Designing a nanobody against a Ruminococcus acylphosphatase

The target, acylphosphatase from Ruminococcus: MLTKRKKVRKYIRFYGQVQAVGFRWRTMQAAQLYGATGWVRNEYDDSVSMEIQGTERQIDDVIAALDRGSYIVIERMEVKQLEPVEDENGFRVKYH

The starting nanobody, with both chains numbered sequentially: DVQLVESGGGSVQAGGSLRLSCAASGRLDDSYNLAWFRQAPGKEREFVVAILRKIGAKSYADSVKGRFTISVDNAKDTVYLQMNSLKPEDTAVYYCAAGRSVSFEPESFDYWGLGTQVTVSS

In silico complex, binder last:
Amino acid sequence: MLTKRKKVRKYIRFYGQVQAVGFRWRTMQAAQLYGATGWVRNEYDDSVSMEIQGTERQIDDVIAALDRGSYIVIERMEVKQLEPVEDENGFRVKYH
Amino acid sequence: DVQLVESGGGSVQAGGSLRLSCAASGRLDDSYNLAWFRQAPGKEREFVVAILRKIGAKSYADSVKGRFTISVDNAKDTVYLQMNSLKPEDTAVYYCAAGRSVSFEPESFDYWGLGTQVTVSS
Repeated sequence: MLTKRKKVRKYIRFYGQVQAVGFRWRTMQAAQLYGATGWVRNEYDDSVSMEIQGTERQIDDVIAALDRGSYIVIERMEVKQLEPVEDENGFRVKYH
Repeated sequence: DVQLVESGGGSVQAGGSLRLSCAASGRLDDSYNLAWFRQAPGKEREFVVAILRKIGAKSYADSVKGRFTISVDNAKDTVYLQMNSLKPEDTAVYYCAAGRSVSFEPESFDYWGLGTQVTVSS
């Protein structure tokens, strides 16, 4: 008998050299690869914010896939737990 | 088979500094995140800071931002916590922890140290 894993939702804010370095597109590609849903957005304070939903394993795999690129430097993250959203599909880059 | 051993705790006056160390006695590959938690008497164990070793990112609880700094020596499998501008409310037993999840809840960590006491007096 198969048991579905519980979906969780997290807000994550990334600080460092994370804008204009391909970070949002790398995040979207990783989320799509591992099946997580949500969005990622540049913020006015040069940070990047994200809401990501999936199993804990899916989210952990996305974060682990955010390797340091040539110009990507993730110095600090903030992580908060959110309530899951029903019927969310896909992962997108969001704009203000 | 992995043991985490904290050291560097003690007593200090408010405004002072302490540096905690946590040495791993087994093999922790870089997929393990390293964290500090603390527990004051009568309170739940609370998250202080973590470092995600694979990507190098750090996460700080709001109560310690700007005062505490985490660092790691991957060659020695040792994590450090520099605590500056200490306040009486920082008084607690400080625990080192290791786990693979980015959930910073205590149940998400696989390995725990026994803790080291930090006491900050007025």

Every structure and binding outcome here is a computed prediction rather than a measurement.

1. Q: If I introduce G56N into the nanobody, does predicted binding go down? A: Yes, it drops. G56, in CDR2, only brushes target R68, I74 and E75, and the variant cannot be docked reliably. The loop may need glycine's small size or flexibility.

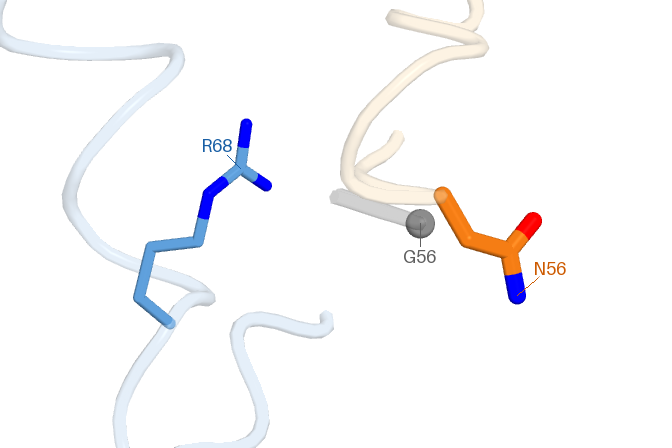
G56N near target R68, with the old side chain gray, the new one orange and target residues blue. Dashes in these pictures mark polar contacts in a single prediction; only those that persist from model to model count as bonds in the text.

2. Q: Is the starting binder improved by V102I? A: It appears so, and this becomes the best design so far. In CDR3, isoleucine keeps valine's backbone hydrogen bond to target D60 and its packing against I63. Its extra carbon may fill this hydrophobic spot better.

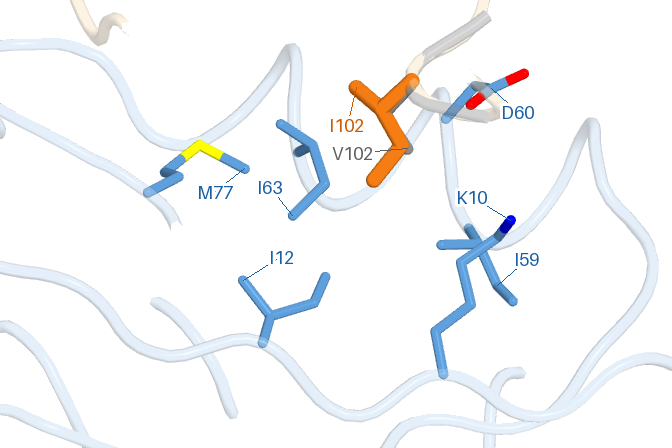
V102I among target K10, D60, I63 and M77.

3. Q: How would you characterise the outcome of adding I55F, R100Y and S101H? A: Severely impaired binding is predicted. Beforehand, binder I55 grazes the target around D67 and I74, R100 has no stable partner, and S101 hydrogen-bonds to target D60. The variant has no reliable pose, and no single mutation can be blamed.

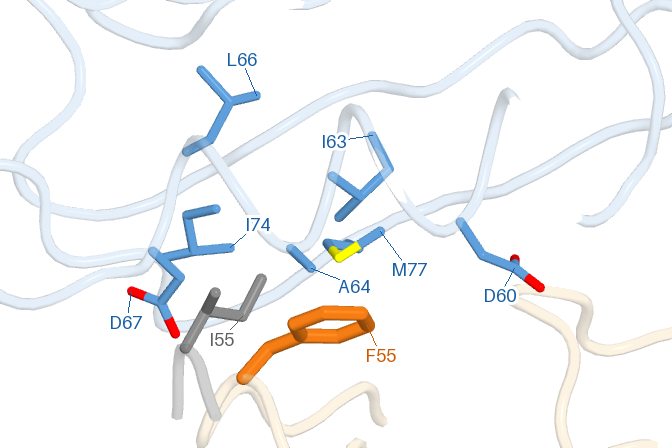
I55F beside target I63, D67, I74 and M77.

4. Q: Would S101H alone be worth keeping? A: No, predicted binding declines. Histidine preserves the hydrogen bond to target D60 and adds packing against E56, while binder I102 gains a backbone hydrogen bond to target K10. These apparent gains leave the decline unexplained.

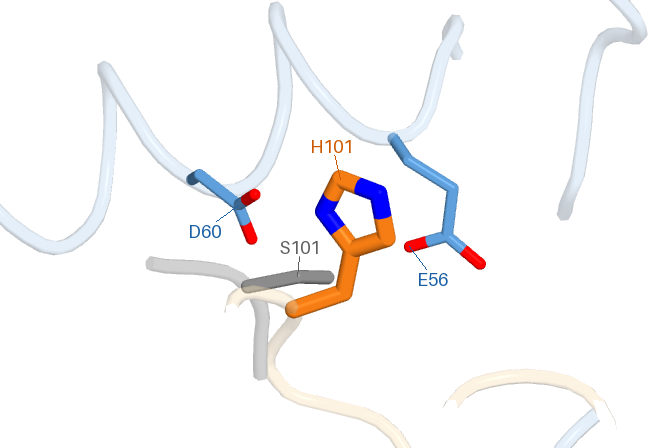
S101H with target E56 and D60.

5. Q: If I introduce I55L, G56E and K58I, does predicted binding go down? A: Yes, sharply, and no dependable pose emerges. Binder I55 and G56 had touched the target lightly, while K58 paired backbone to backbone with target E75 and M77. Losing the glycine may matter again, but this variant cannot isolate that.

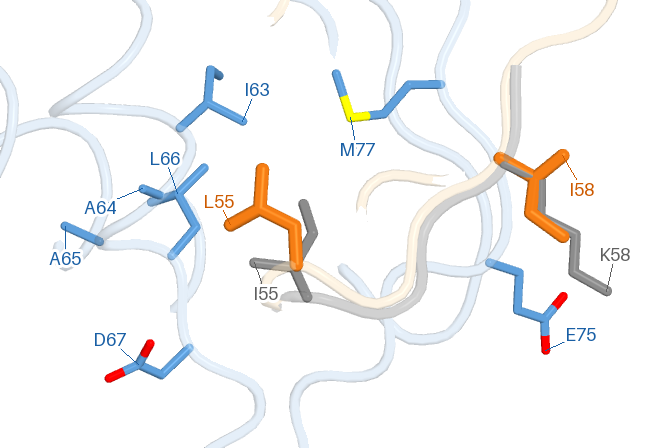
I55L and K58I near target I63, D67, E75 and M77, with the variant laid onto the earlier design's pose.

6. Q: Is the binder improved by R100P, S101H and F104W together? A: It appears so, and all three are carried forward. Binder P100 grazes target D60, and W104 packs against target V79 as phenylalanine did. H101 again rests against target E56, and binder I102 again bonds to K10. Since histidine alone hurt, it may need proline's rigidity, tryptophan's broader ring or both.

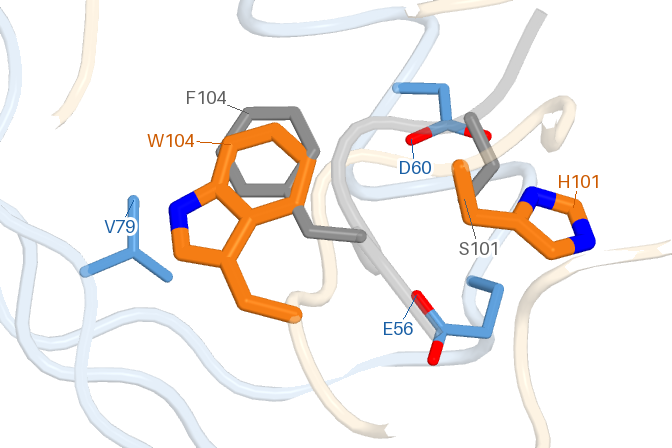
S101H and F104W with target E56, D60 and V79.

7. Q: How would you characterise the outcome of the reversion H101S? A: Impaired binding is predicted. Serine still hydrogen-bonds to target D60 but gives up packing against E56. Binder I102 also loses its bond to target K10, and W104 its contact with V79. In this version of the loop, histidine seems to support its neighbours.

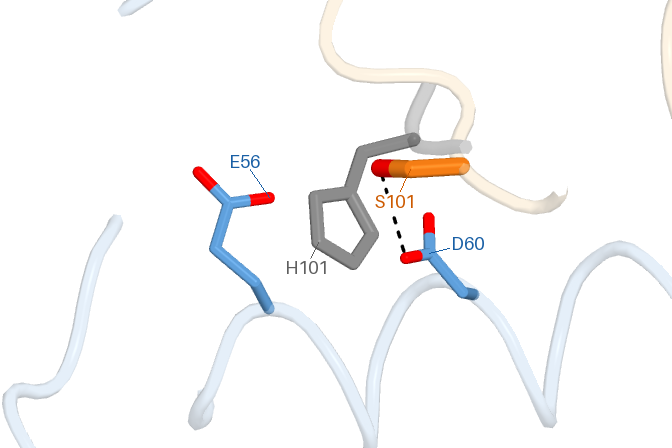
H101S with target E56 and D60.

8. Q: If S59T were adopted, would it be worth keeping? A: No, predicted binding falls steeply. Threonine keeps this CDR2 serine's hydrogen bond to the target M77 backbone, and binder I55 and H101 gain packing against target I74 and D60, respectively. The contacts do not explain the loss, though the added methyl may fit poorly.

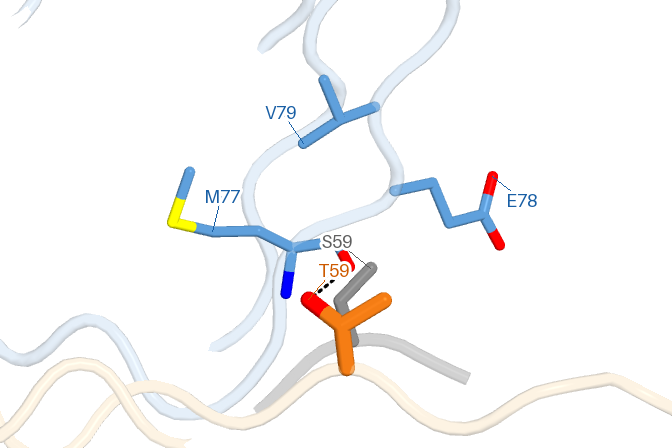
S59T beside target M77, E78 and V79.

9. Q: If I introduce H101S, I102V and W104F, does predicted binding go down? A: Yes, heavily. These binder positions had engaged target K10, E56, D60, I63 and V79, and now no pose is trustworthy. Only P100 distinguishes this variant from the start, so proline does not appear sufficient by itself.

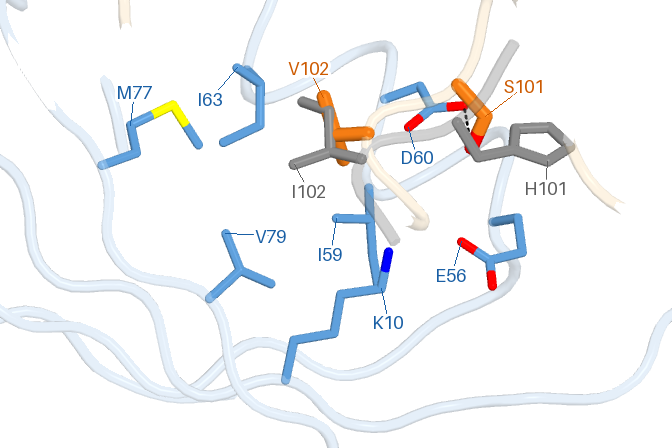
I102V and H101S near target K10, E56, D60 and I63.

10. Q: Is the binder improved by A57V? A: It appears not; predicted binding worsens greatly. Valine keeps alanine's packing against target I74 and M77 and reaches R76, but binder K58 loses its backbone bond to target E75. The branched side chain probably pushes the paired backbones apart.

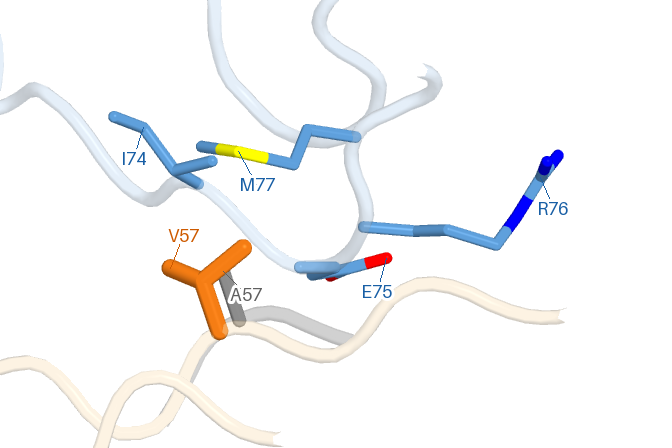
A57V against target I74, E75, R76 and M77.

11. Q: How would you characterise the outcome of K54Y, K58D and W104L? A: Strongly impaired binding is predicted, with no credible pose. Binder K54 had skimmed target D67, K58 had paired with E75 and M77, and W104 had covered V79. Replacing lysines near an acidic surface may hurt, as may losing the aromatic ring, but the effects are inseparable.

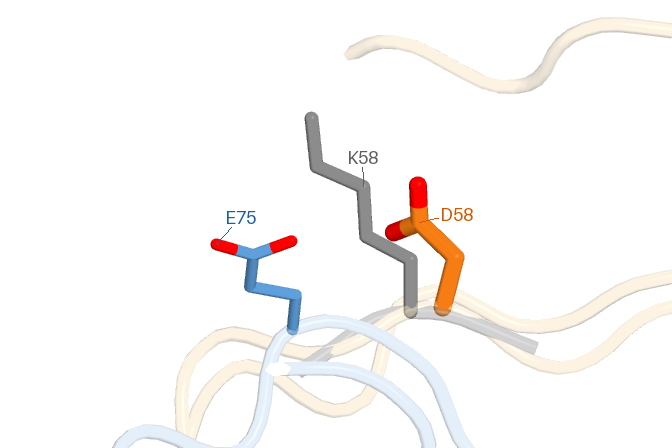
K58D beside target E75.

12. Q: If I55M were adopted, would it be worth keeping? A: Yes, predicted binding improves, making this the best design so far. Isoleucine packs against target D67, and methionine adds I74. Its flexible, unbranched chain plausibly settles more easily between the target's helix and strand.

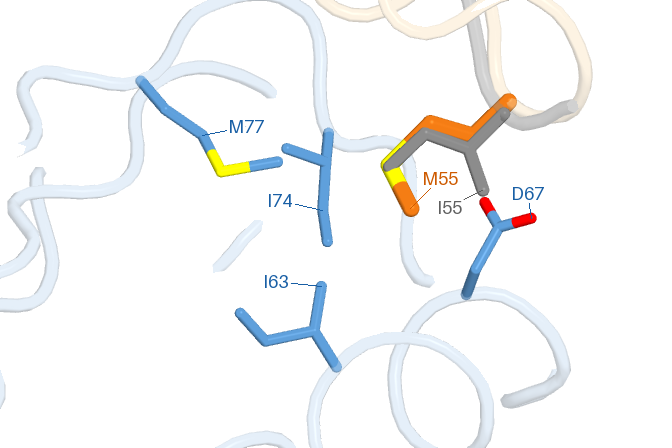
I55M among target I63, D67, I74 and M77.

13. Q: If I introduce S108N, does predicted binding go down? A: No, it holds about steady, and the mutation is not kept. Either residue makes only glancing contact with target E56, suggesting a peripheral position. Binder I102 picks up packing against target M77 without evident benefit.

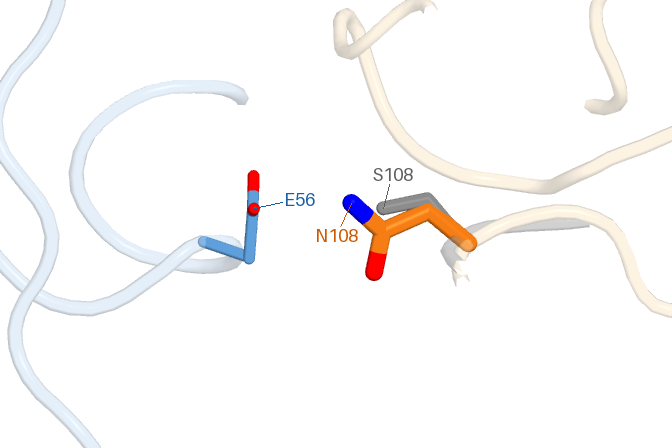
S108N near target E56.

14. Q: Is the binder improved by K58P? A: It appears not; predicted binding is far worse. The backbone bond to target M77 survives, but the one to E75 disappears. Proline has no amide hydrogen to donate, which likely breaks the strand pairing.

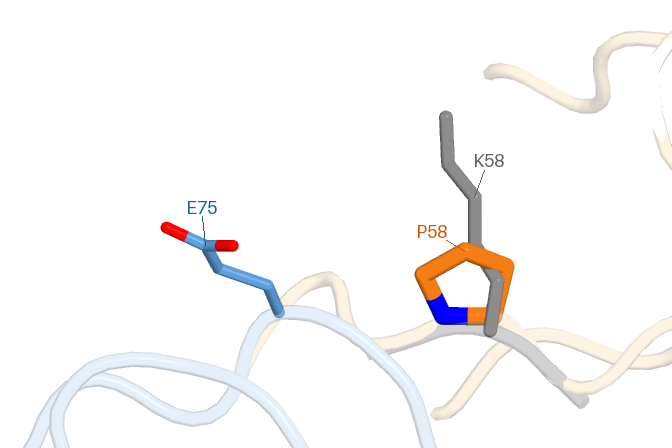
K58P beside target E75.

15. Q: How would you characterise the outcome of L52V? A: Improved binding is predicted, and the mutation stays. Like leucine, this CDR2 valine packs against target M77, and binder I102 now does too. The smaller side chain may ease crowding, although the same I102 contact brought no gain with S108N.

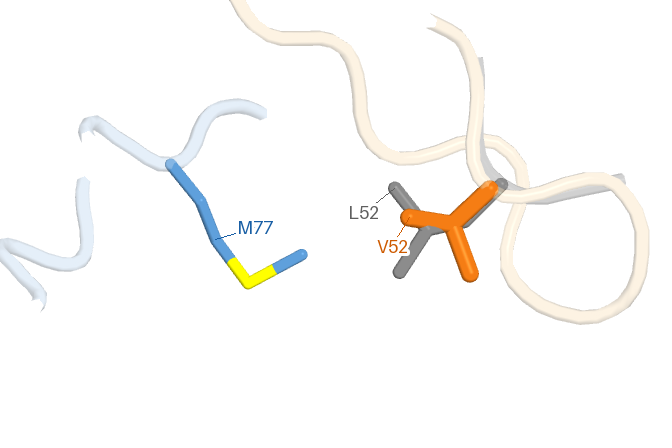
L52V against target M77.

16. Q: If S103W were adopted, would it be worth keeping? A: No, predicted binding declines steeply. Tryptophan retains a hydrogen bond to target E56 and packs against K10, E56 and I59, while binder E105 gains a salt bridge to K10. However, binder V52 loses its packing against target M77, H101 its packing against D60, and I102 its bond to K10. The large ring seems to dislodge better contacts.

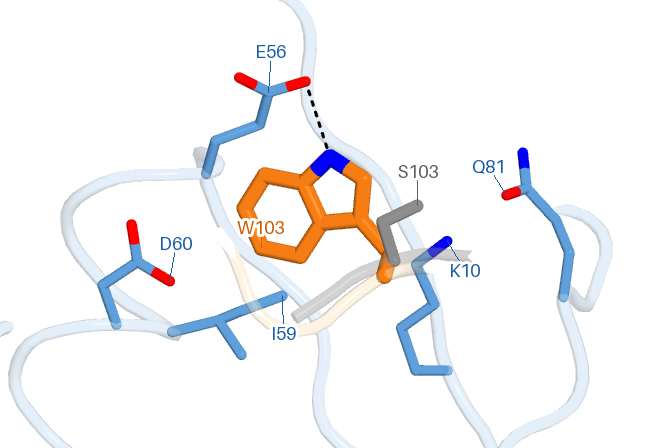
S103W among target K10, E56, I59, D60 and Q81.

17. Q: If I introduce S59N, I102M and S103N, does predicted binding go down? A: Yes, by a lot. Binder N59 packs against target M77 but shifts its hydrogen bonding from that backbone to E78 and V79. M102 keeps its packing but loses the backbone bond to target D60, while N103 still bonds to E56. Binder A57 gains contact with target M77 as V52 loses it. No mutation can be singled out.

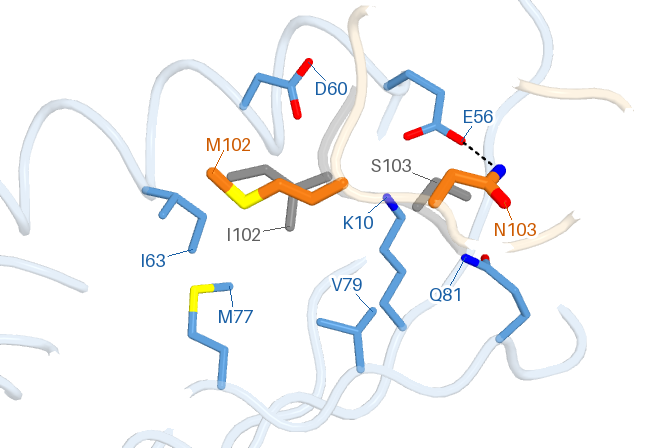
I102M and S103N near target K10, E56, D60, I63 and M77.

The best design overall is variant 15, carrying L52V, I55M, R100P, S101H, V102I and F104W. It is predicted to bind far better than the start, with a confidently modelled interface.

Its sequence: DVQLVESGGGSVQAGGSLRLSCAASGRLDDSYNLAWFRQAPGKEREFVVAIVRKMGAKSYADSVKGRFTISVDNAKDTVYLQMNSLKPEDTAVYYCAAGPHISWEPESFDYWGLGTQVTVSS

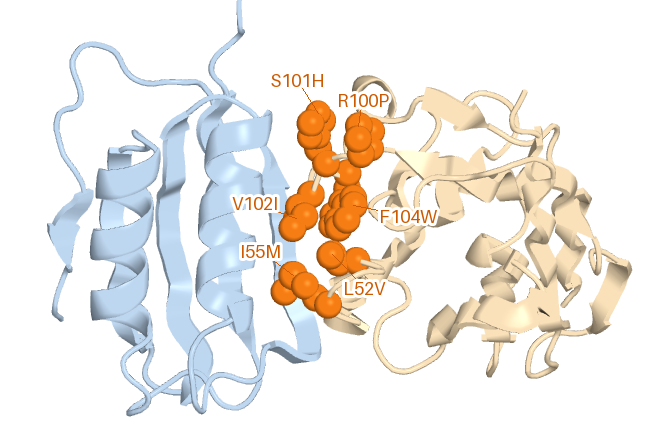
The final complex, with the target pale blue, the binder pale orange and side chains that differ from the start as orange spheres.

What does this target want? The predictions favor a CDR2 that pairs with its strand, with binder K58 bonding backbone to backbone with target E75 and M77, and S59 bonding to the M77 backbone. Around this pairing, they favor keeping binder G56 and A57 small, with a compact valine at 52 against target M77 and a flexible methionine at 55 across target I63, D67 and I74. Framework K65 supplies a salt bridge to target E78.

In CDR3, they favor isoleucine at 102, packing against target I63 and M77 while its backbone bonds to K10 and D60, and a small, polar S103 facing target E56. Histidine at 101 suits target E56 and D60, but is favored only alongside binder P100 and W104, the latter covering target V79.

They argue against proline at binder position 58, branching at 57 or 59, and a bulky ring at 103. Extra contacts are not enough here, and appear to be a poor trade when they cost a backbone hydrogen bond.